A lone arginine stands among glutamates, aspartates and small polar residues at the binding site of this target, a halobacterial output domain-containing protein from Halobacteriales. The site lies mostly on beta strands and also offers a few hydrophobic side chains. The binder is a nanobody. All structures and outcomes here are computational predictions, with no experimental measurement behind them.

Target sequence: MDDYERVPVGDWSDVTEHLRELAEDGEVSESDEGIEITVGNATFLVTRDGRVSAEMPLHDFEDGEVEVLYFDHDRGAVRVENGDRSYEFRAPS

Starting nanobody: QVQLVESGGGLVQAEGSLRLSCLVSGDTSGYFYIGWYRQAPGKQREFVARISVLGSIKYADSVRGRFTISKDNSKKTLYLQMGSLQPEDTAVYYCRLSSLRTYWGQGTQVTVSS

Numbering is sequential along each chain and follows no antibody scheme. The nanobody meets the target with all three of its binding loops, CDR1, CDR2 and CDR3. Each mutant is made from the running best and compared with it, and substitutions are always in the nanobody.

Problem. Up, down or flat: predicted binding after S99A?

Solution. Flat. Ser99 in CDR3 only grazes the target's Glu62, and alanine does the same, so the hydroxyl seems dispensable. The starting design remains the running best.

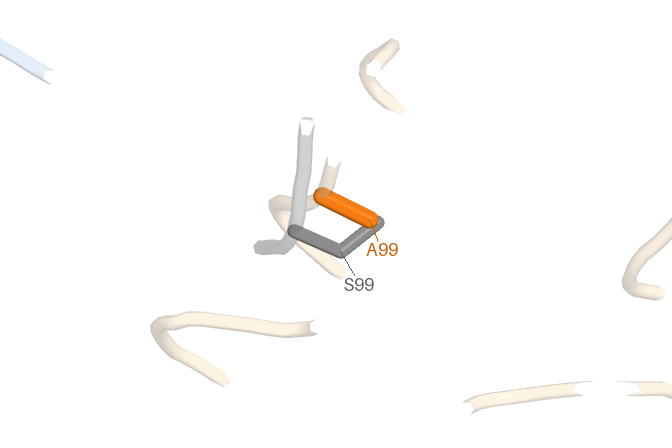
S99A, with no target residue near enough to draw; close-ups show the old side chain in gray, the new in orange and target residues in blue. Each close-up shows one of several predicted models, with close polar atoms joined by dashes; only those that persist from model to model count as bonds in the text.

Problem. Rate S56F with S99P as positive, negative or null for predicted affinity.

Solution. Negative, most likely. In CDR2, Phe56 lies against the target's Ser29, Glu30, Ser31 and Glu36 but gives up the hydrogen bond from Ser56 to Glu36. Pro99 still just brushes Glu62. The nanobody's Tyr33, Val53 and Leu54 lose packing against the target's Glu55, Leu45 and Ile35, respectively. A ring on a polar patch or a stiffened CDR3 could be responsible, and neither substitution is kept.

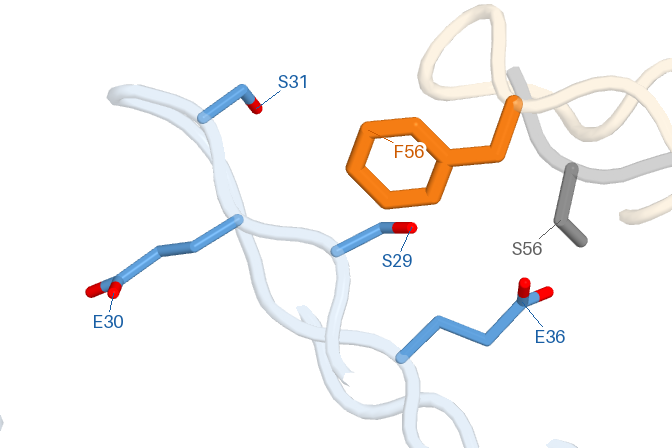
S56F with target residues Ser29, Glu30, Ser31 and Glu36.

Problem. How does Y31D stack up against the running best on predicted binding?

Solution. Far behind it. Tyr31 in CDR1 hydrogen-bonds through its backbone to the target's Arg51, whereas the mutant yields no reliable model of the complex. Aspartate might seem a natural partner for arginine, but it also brings negative charge toward a largely acidic surface, which may be the difficulty. Tyr31 stays.

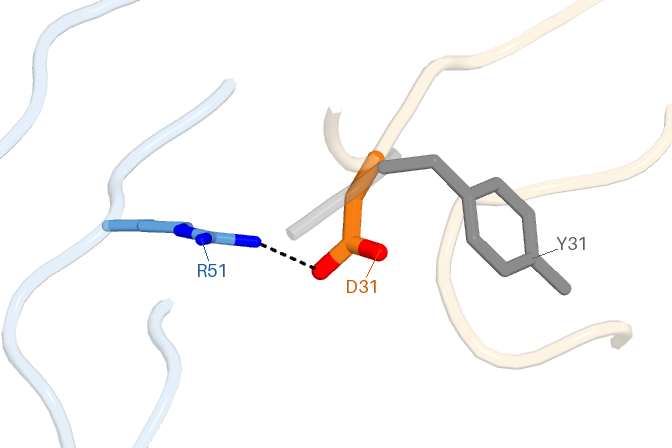
Y31D with the target's Arg51.

Problem. Up, down or flat: predicted binding after V53L?

Solution. Up. Val53 in CDR2 rests on the target's Leu45, while the longer leucine lightly touches Glu33, Leu45, Thr47 and Arg51. The nanobody's Leu54 trades the target's Glu33 for Ser29, and its Lys58 gains a hydrogen bond to the target's Thr43. The benefit may come from a reseating of the whole loop. This mutant becomes the running best.

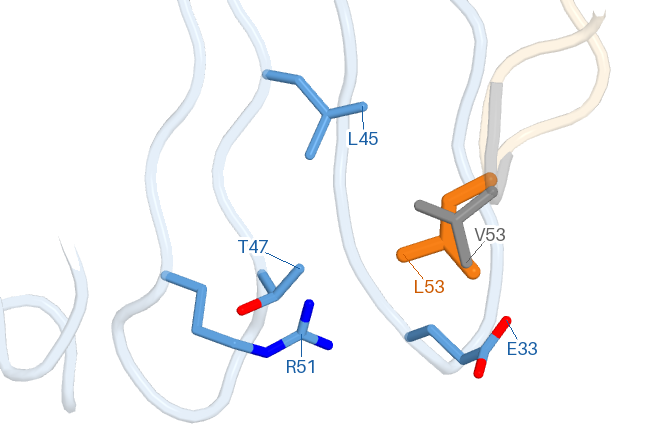
V53L with target residues Glu33, Leu45, Thr47 and Arg51.

Problem. Rate G30Q with Y31M as positive, negative or null for predicted affinity.

Solution. Positive, most likely. Gln30 in CDR1 keeps glycine's backbone hydrogen bond to the target's Arg51, and its side chain also hydrogen-bonds to and lies along that arginine. Met31 loses tyrosine's backbone bond and only skims Arg51, while the nanobody's Leu54 leaves the target's Leu45. The substitutions arrive together, so neither can take the credit alone. Both are carried forward.

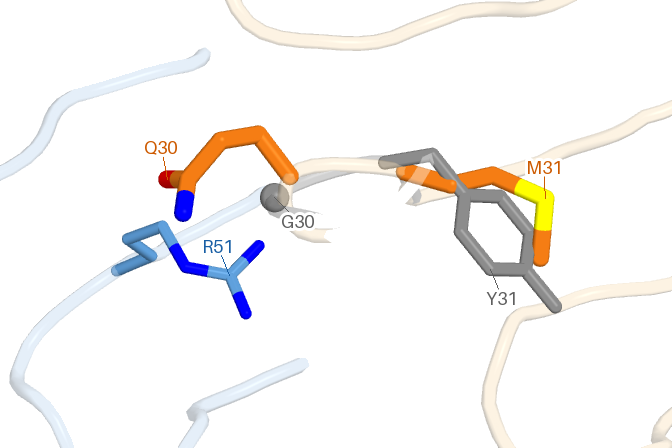
G30Q and Y31M with the target's Arg51.

Problem. How does R50S stack up against the running best on predicted binding?

Solution. Far behind it. Arg50 in CDR2 forms a salt bridge with the target's Glu55, and the short, neutral serine makes no lasting contact. The nanobody's Tyr33 shifts from the target's Ser53 to Glu36 and Thr43, and its Lys58 loses a hydrogen bond to the backbone of the target's Asn41. The positive charge probably anchors this acidic region. Arg50 stays.

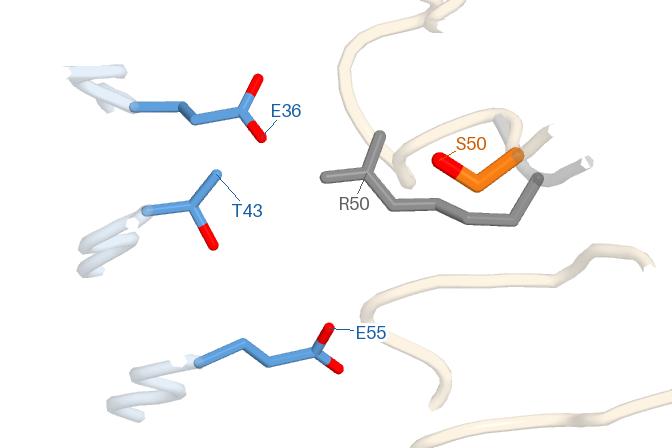
R50S with target residues Glu36, Thr43 and Glu55.

Problem. Up, down or flat: predicted binding after Q30G with L53A?

Solution. Sharply down. Gly30 keeps only the backbone bond to the target's Arg51, and Ala53 loses leucine's light contacts. The nanobody's Leu54 moves from the target's Ser29 to Leu45, and its Lys58 loses both the hydrogen bond to Thr43 and a salt bridge with Glu55. This suggests that bulk at nanobody position 53 helps seat CDR2, though the glycine may share the blame. Both substitutions are dropped.

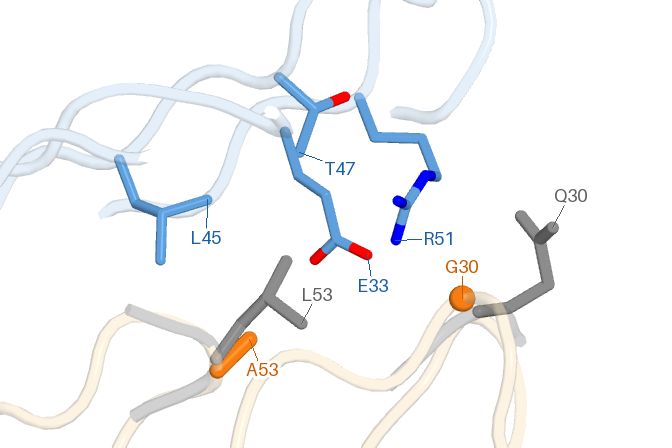
Q30G and L53A with target residues Glu33, Leu45, Thr47 and Arg51.

Problem. Rate F32R with K58H as positive, negative or null for predicted affinity.

Solution. Strongly negative, most likely, and the complex can no longer be modelled with confidence. Phe32 in CDR1 covers the target's Leu45, Arg51, Val52, Ser53 and Glu62, so arginine would put a charge on a partly hydrophobic patch beside another arginine. Histidine, shorter and mostly neutral, is unlikely to reproduce the bonds from Lys58 to the target's Asn41, Thr43 and Glu55. Either could suffice, and neither is kept.

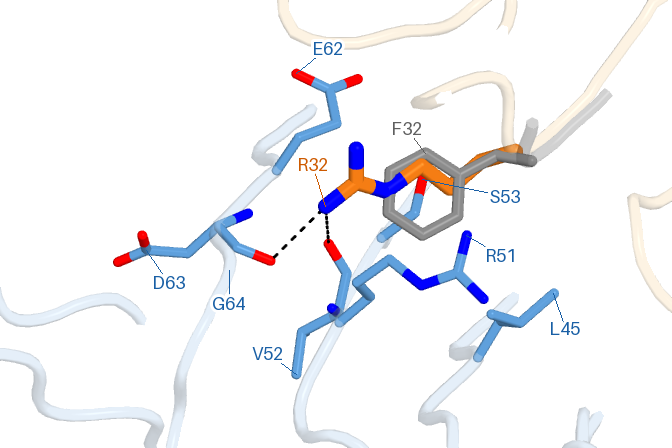
F32R with target residues including Leu45, Arg51, Val52, Ser53 and Glu62.

Problem. How does S52Q stack up against the running best on predicted binding?

Solution. Far behind it. Ser52 in CDR2 hydrogen-bonds to the target's Glu36, but with glutamine no dependable binding mode emerges. Glutamine can also donate a hydrogen bond, so its extra length is the likelier problem. Ser52 stays.

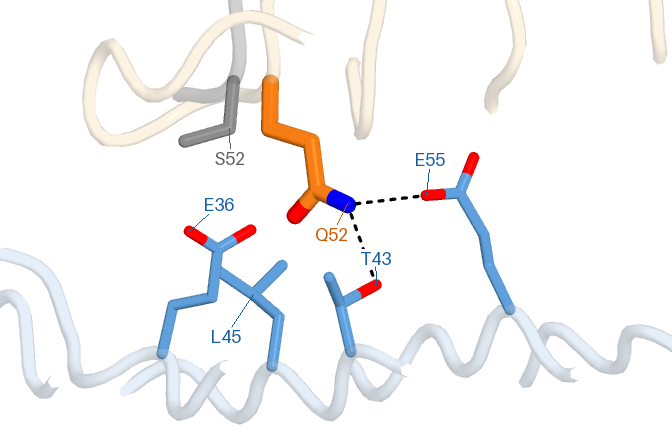
S52Q with target residues Glu36, Thr43, Leu45 and Glu55.

Problem. Up, down or flat: predicted binding after S99A, now made in the current running best?

Solution. Flat. Serine and alanine again make only glancing contact with the target's Glu62. The substitutions adopted in the other loops seem to give this hydroxyl no new role, and the running best is unchanged.

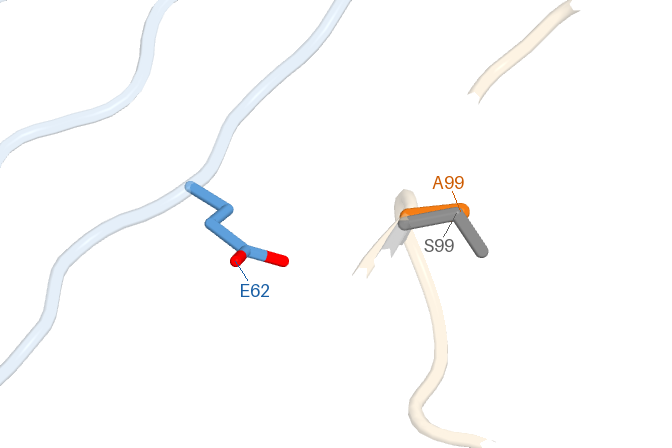
S99A with the target's Glu62.

Problem. Rate Y33F with L100F as positive, negative or null for predicted affinity.

Solution. Negative, most likely. Phe33 in CDR1 still sits against the target's Ser53 and Glu55 but lacks the hydroxyl that bonds to Ser53. Phe100 in CDR3 keeps leucine's contacts with the target's Glu62 and Asp63, adding Gly64 and a backbone bond to Glu62. The nanobody's Arg50 gains a salt bridge with the target's Glu36, but Gln30 lets go of Arg51 entirely. The CDR1 losses may outweigh the gains, though the two substitutions cannot be separated. Neither is kept.

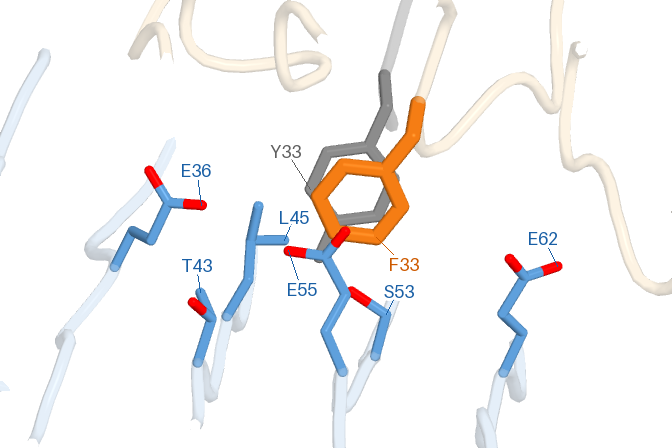
Y33F with target residues including Ser53 and Glu55.

Problem. How does S99Y stack up against the running best on predicted binding?

Solution. Behind it. Where serine just brushes the target's Glu62, tyrosine reaches Arg51. The nanobody's Leu100 gains a backbone bond to Glu62 but loses Asp63, while Phe32 loses Glu62 and Lys58 loses its bond to Thr43. Since alanine is tolerated here, the ring probably displaces its neighbors. Ser99 stays.

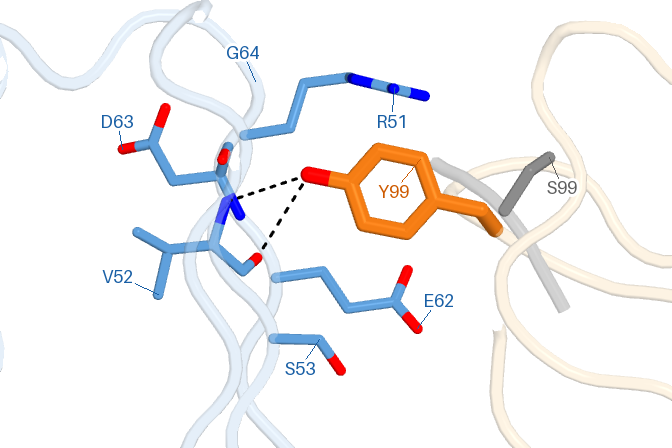
S99Y with target residues including Arg51, Glu62 and Asp63.

Problem. Up, down or flat: predicted binding after Y33N?

Solution. Sharply down. Asn33 hydrogen-bonds to the target's Ser53 and Glu55 but loses the ring's packing against both. The nanobody's Gln30 also parts from the target's Arg51, although Met31 picks up a backbone bond to it. Hydrogen bonds alone apparently cannot replace the aromatic surface. Tyr33 stays.

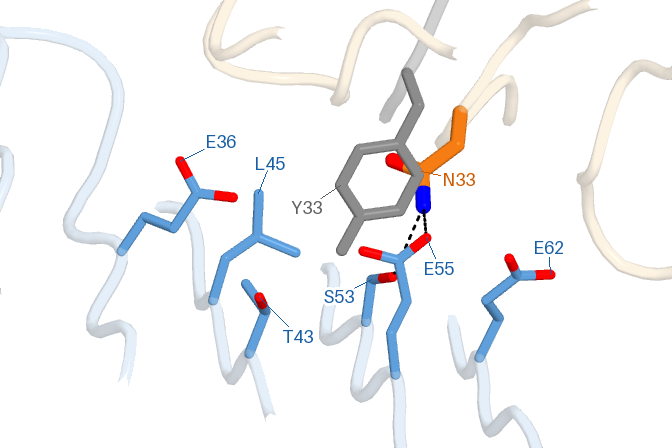
Y33N with target residues including Ser53 and Glu55.

Problem. Rate Q30D as positive, negative or null for predicted affinity.

Solution. Null, most likely. Asp30 keeps the backbone bond to the target's Arg51, loses glutamine's side-chain contacts and forms no salt bridge. Those contacts therefore seem to matter less than their appearance suggests, unless the nearby opposite charge compensates. The running best keeps Gln30.

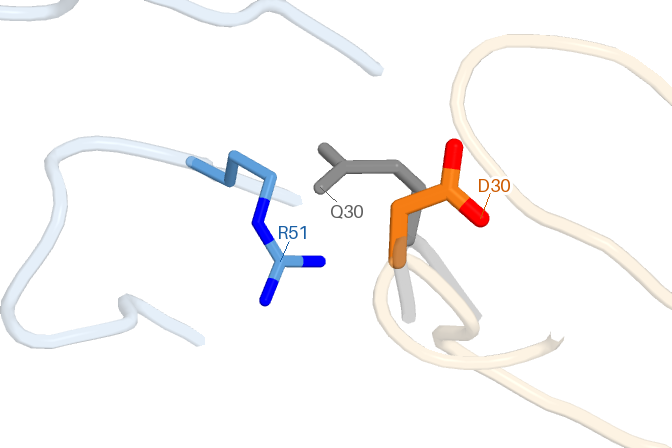
Q30D with the target's Arg51.

Problem. How does S98Y stack up against the running best on predicted binding?

Solution. Far behind it. Tyr98 in CDR3 hydrogen-bonds to the target's Glu62, as serine does, and also leans on Asp60. However, the nanobody's Leu100 loses the target's Asp63, and the Gln30 side chain loses Arg51. Crowding by the ring is plausible, but these changes do not fully explain so large a drop. The mutant is discarded.

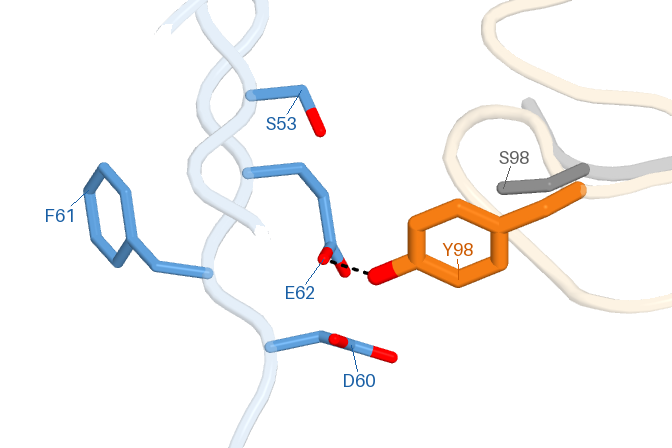
S98Y with target residues Ser53, Asp60, Phe61 and Glu62.

Problem. Up, down or flat: predicted binding after S98N?

Solution. Up. Asn98 retains the hydrogen bond to the target's Glu62, and the nanobody's Leu53 settles against the target's Glu33. A compact amide may meet the carboxylate at a better angle or distance, though the contacts change too little to say. This mutant becomes the running best.

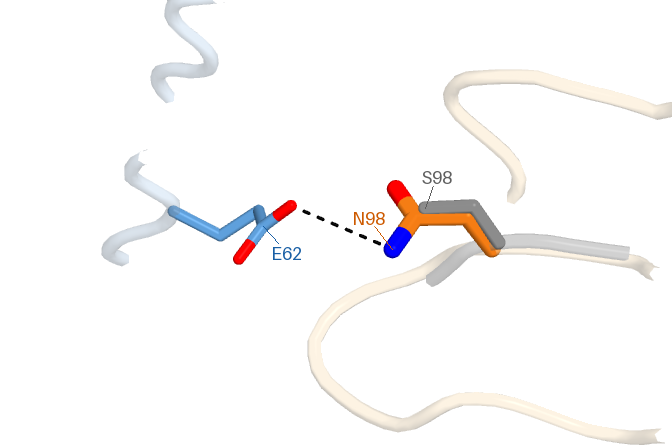
S98N with the target's Glu62.

Problem. Rate F32M as positive, negative or null for predicted affinity.

Solution. Strongly negative, most likely. Met32 keeps the target's Leu45, Arg51 and Ser53 and adds Thr47, but misses Val52 and Glu62. The nanobody's Leu100 loses the target's Glu62 and Asp63, and Lys58 loses Thr43, although Leu54 gains Glu30 and Leu45. A flexible hydrophobic chain seems a poor stand-in for a flat ring. Phe32 stays.

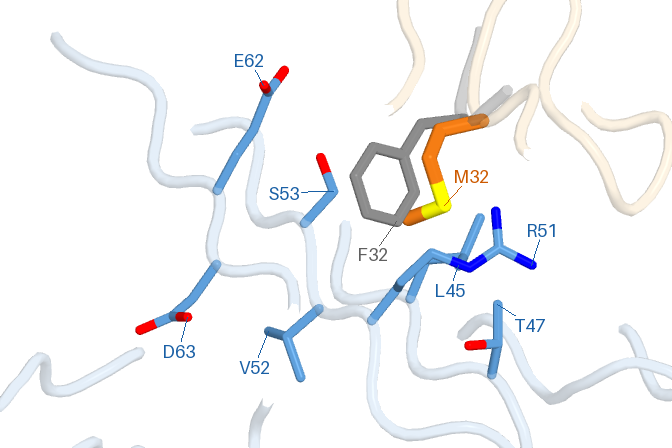
F32M with target residues including Leu45, Thr47, Arg51, Val52, Ser53 and Glu62.

Problem. How does F32Y with S56Y stack up against the running best on predicted binding?

Solution. Far behind it, with no trustworthy model of the complex. Tyr32 adds a hydroxyl where phenylalanine fits against the patch around the target's Leu45 and Val52. Tyr56 replaces the small serine that bonds to the target's Glu36. Either could cause crowding, and neither is kept.

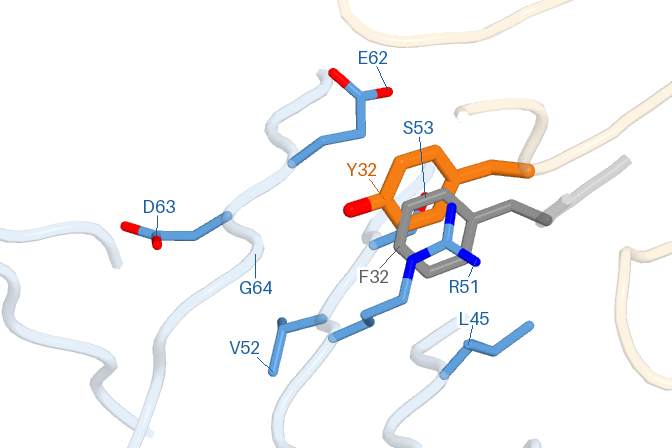
F32Y with target residues including Leu45, Arg51, Val52, Ser53 and Glu62.

The best design overall carries G30Q, Y31M, V53L and S98N. It is predicted to bind far better than the starting nanobody, and its interface is modelled with confidence.

Final nanobody: QVQLVESGGGLVQAEGSLRLSCLVSGDTSQMFYIGWYRQAPGKQREFVARISLLGSIKYADSVRGRFTISKDNSKKTLYLQMGSLQPEDTAVYYCRLNSLRTYWGQGTQVTVSS

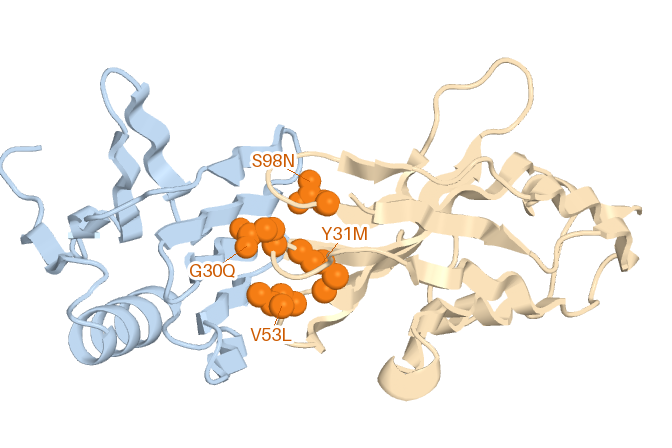
The final complex, with the target in pale blue, the nanobody in pale orange and side chains that differ from the start as orange spheres.

For this target, the predictions favor aromatic rings in CDR1: Phe32 over the target's Leu45, Arg51 and Val52, and Tyr33 against its Ser53 and Glu55. Nanobody position 30 supplies a backbone bond to the target's Arg51, with glutamine and aspartate faring about equally next to Met31.

In CDR2 they favor positive charge from Arg50 and Lys58 facing the target's Glu55, small hydroxyls from Ser52 and Ser56 facing its Glu36, and leucines at nanobody positions 53 and 54 along the stretch from the target's Glu33 to Glu36. In CDR3 they favor Asn98 bonding to the target's Glu62, serine or alanine at position 99, and Leu100 against the target's Glu62, Asp63 and Gly64.

The predictions argue against replacing the rings at nanobody positions 32 and 33 with non-aromatic side chains, removing the charge at 50, placing aspartate at 31, lengthening the side chain at 52, or putting tyrosine at 98 or 99. Rings at 56, alanine at 53 and histidine at 58 also look unfavorable, though each appears only alongside another substitution.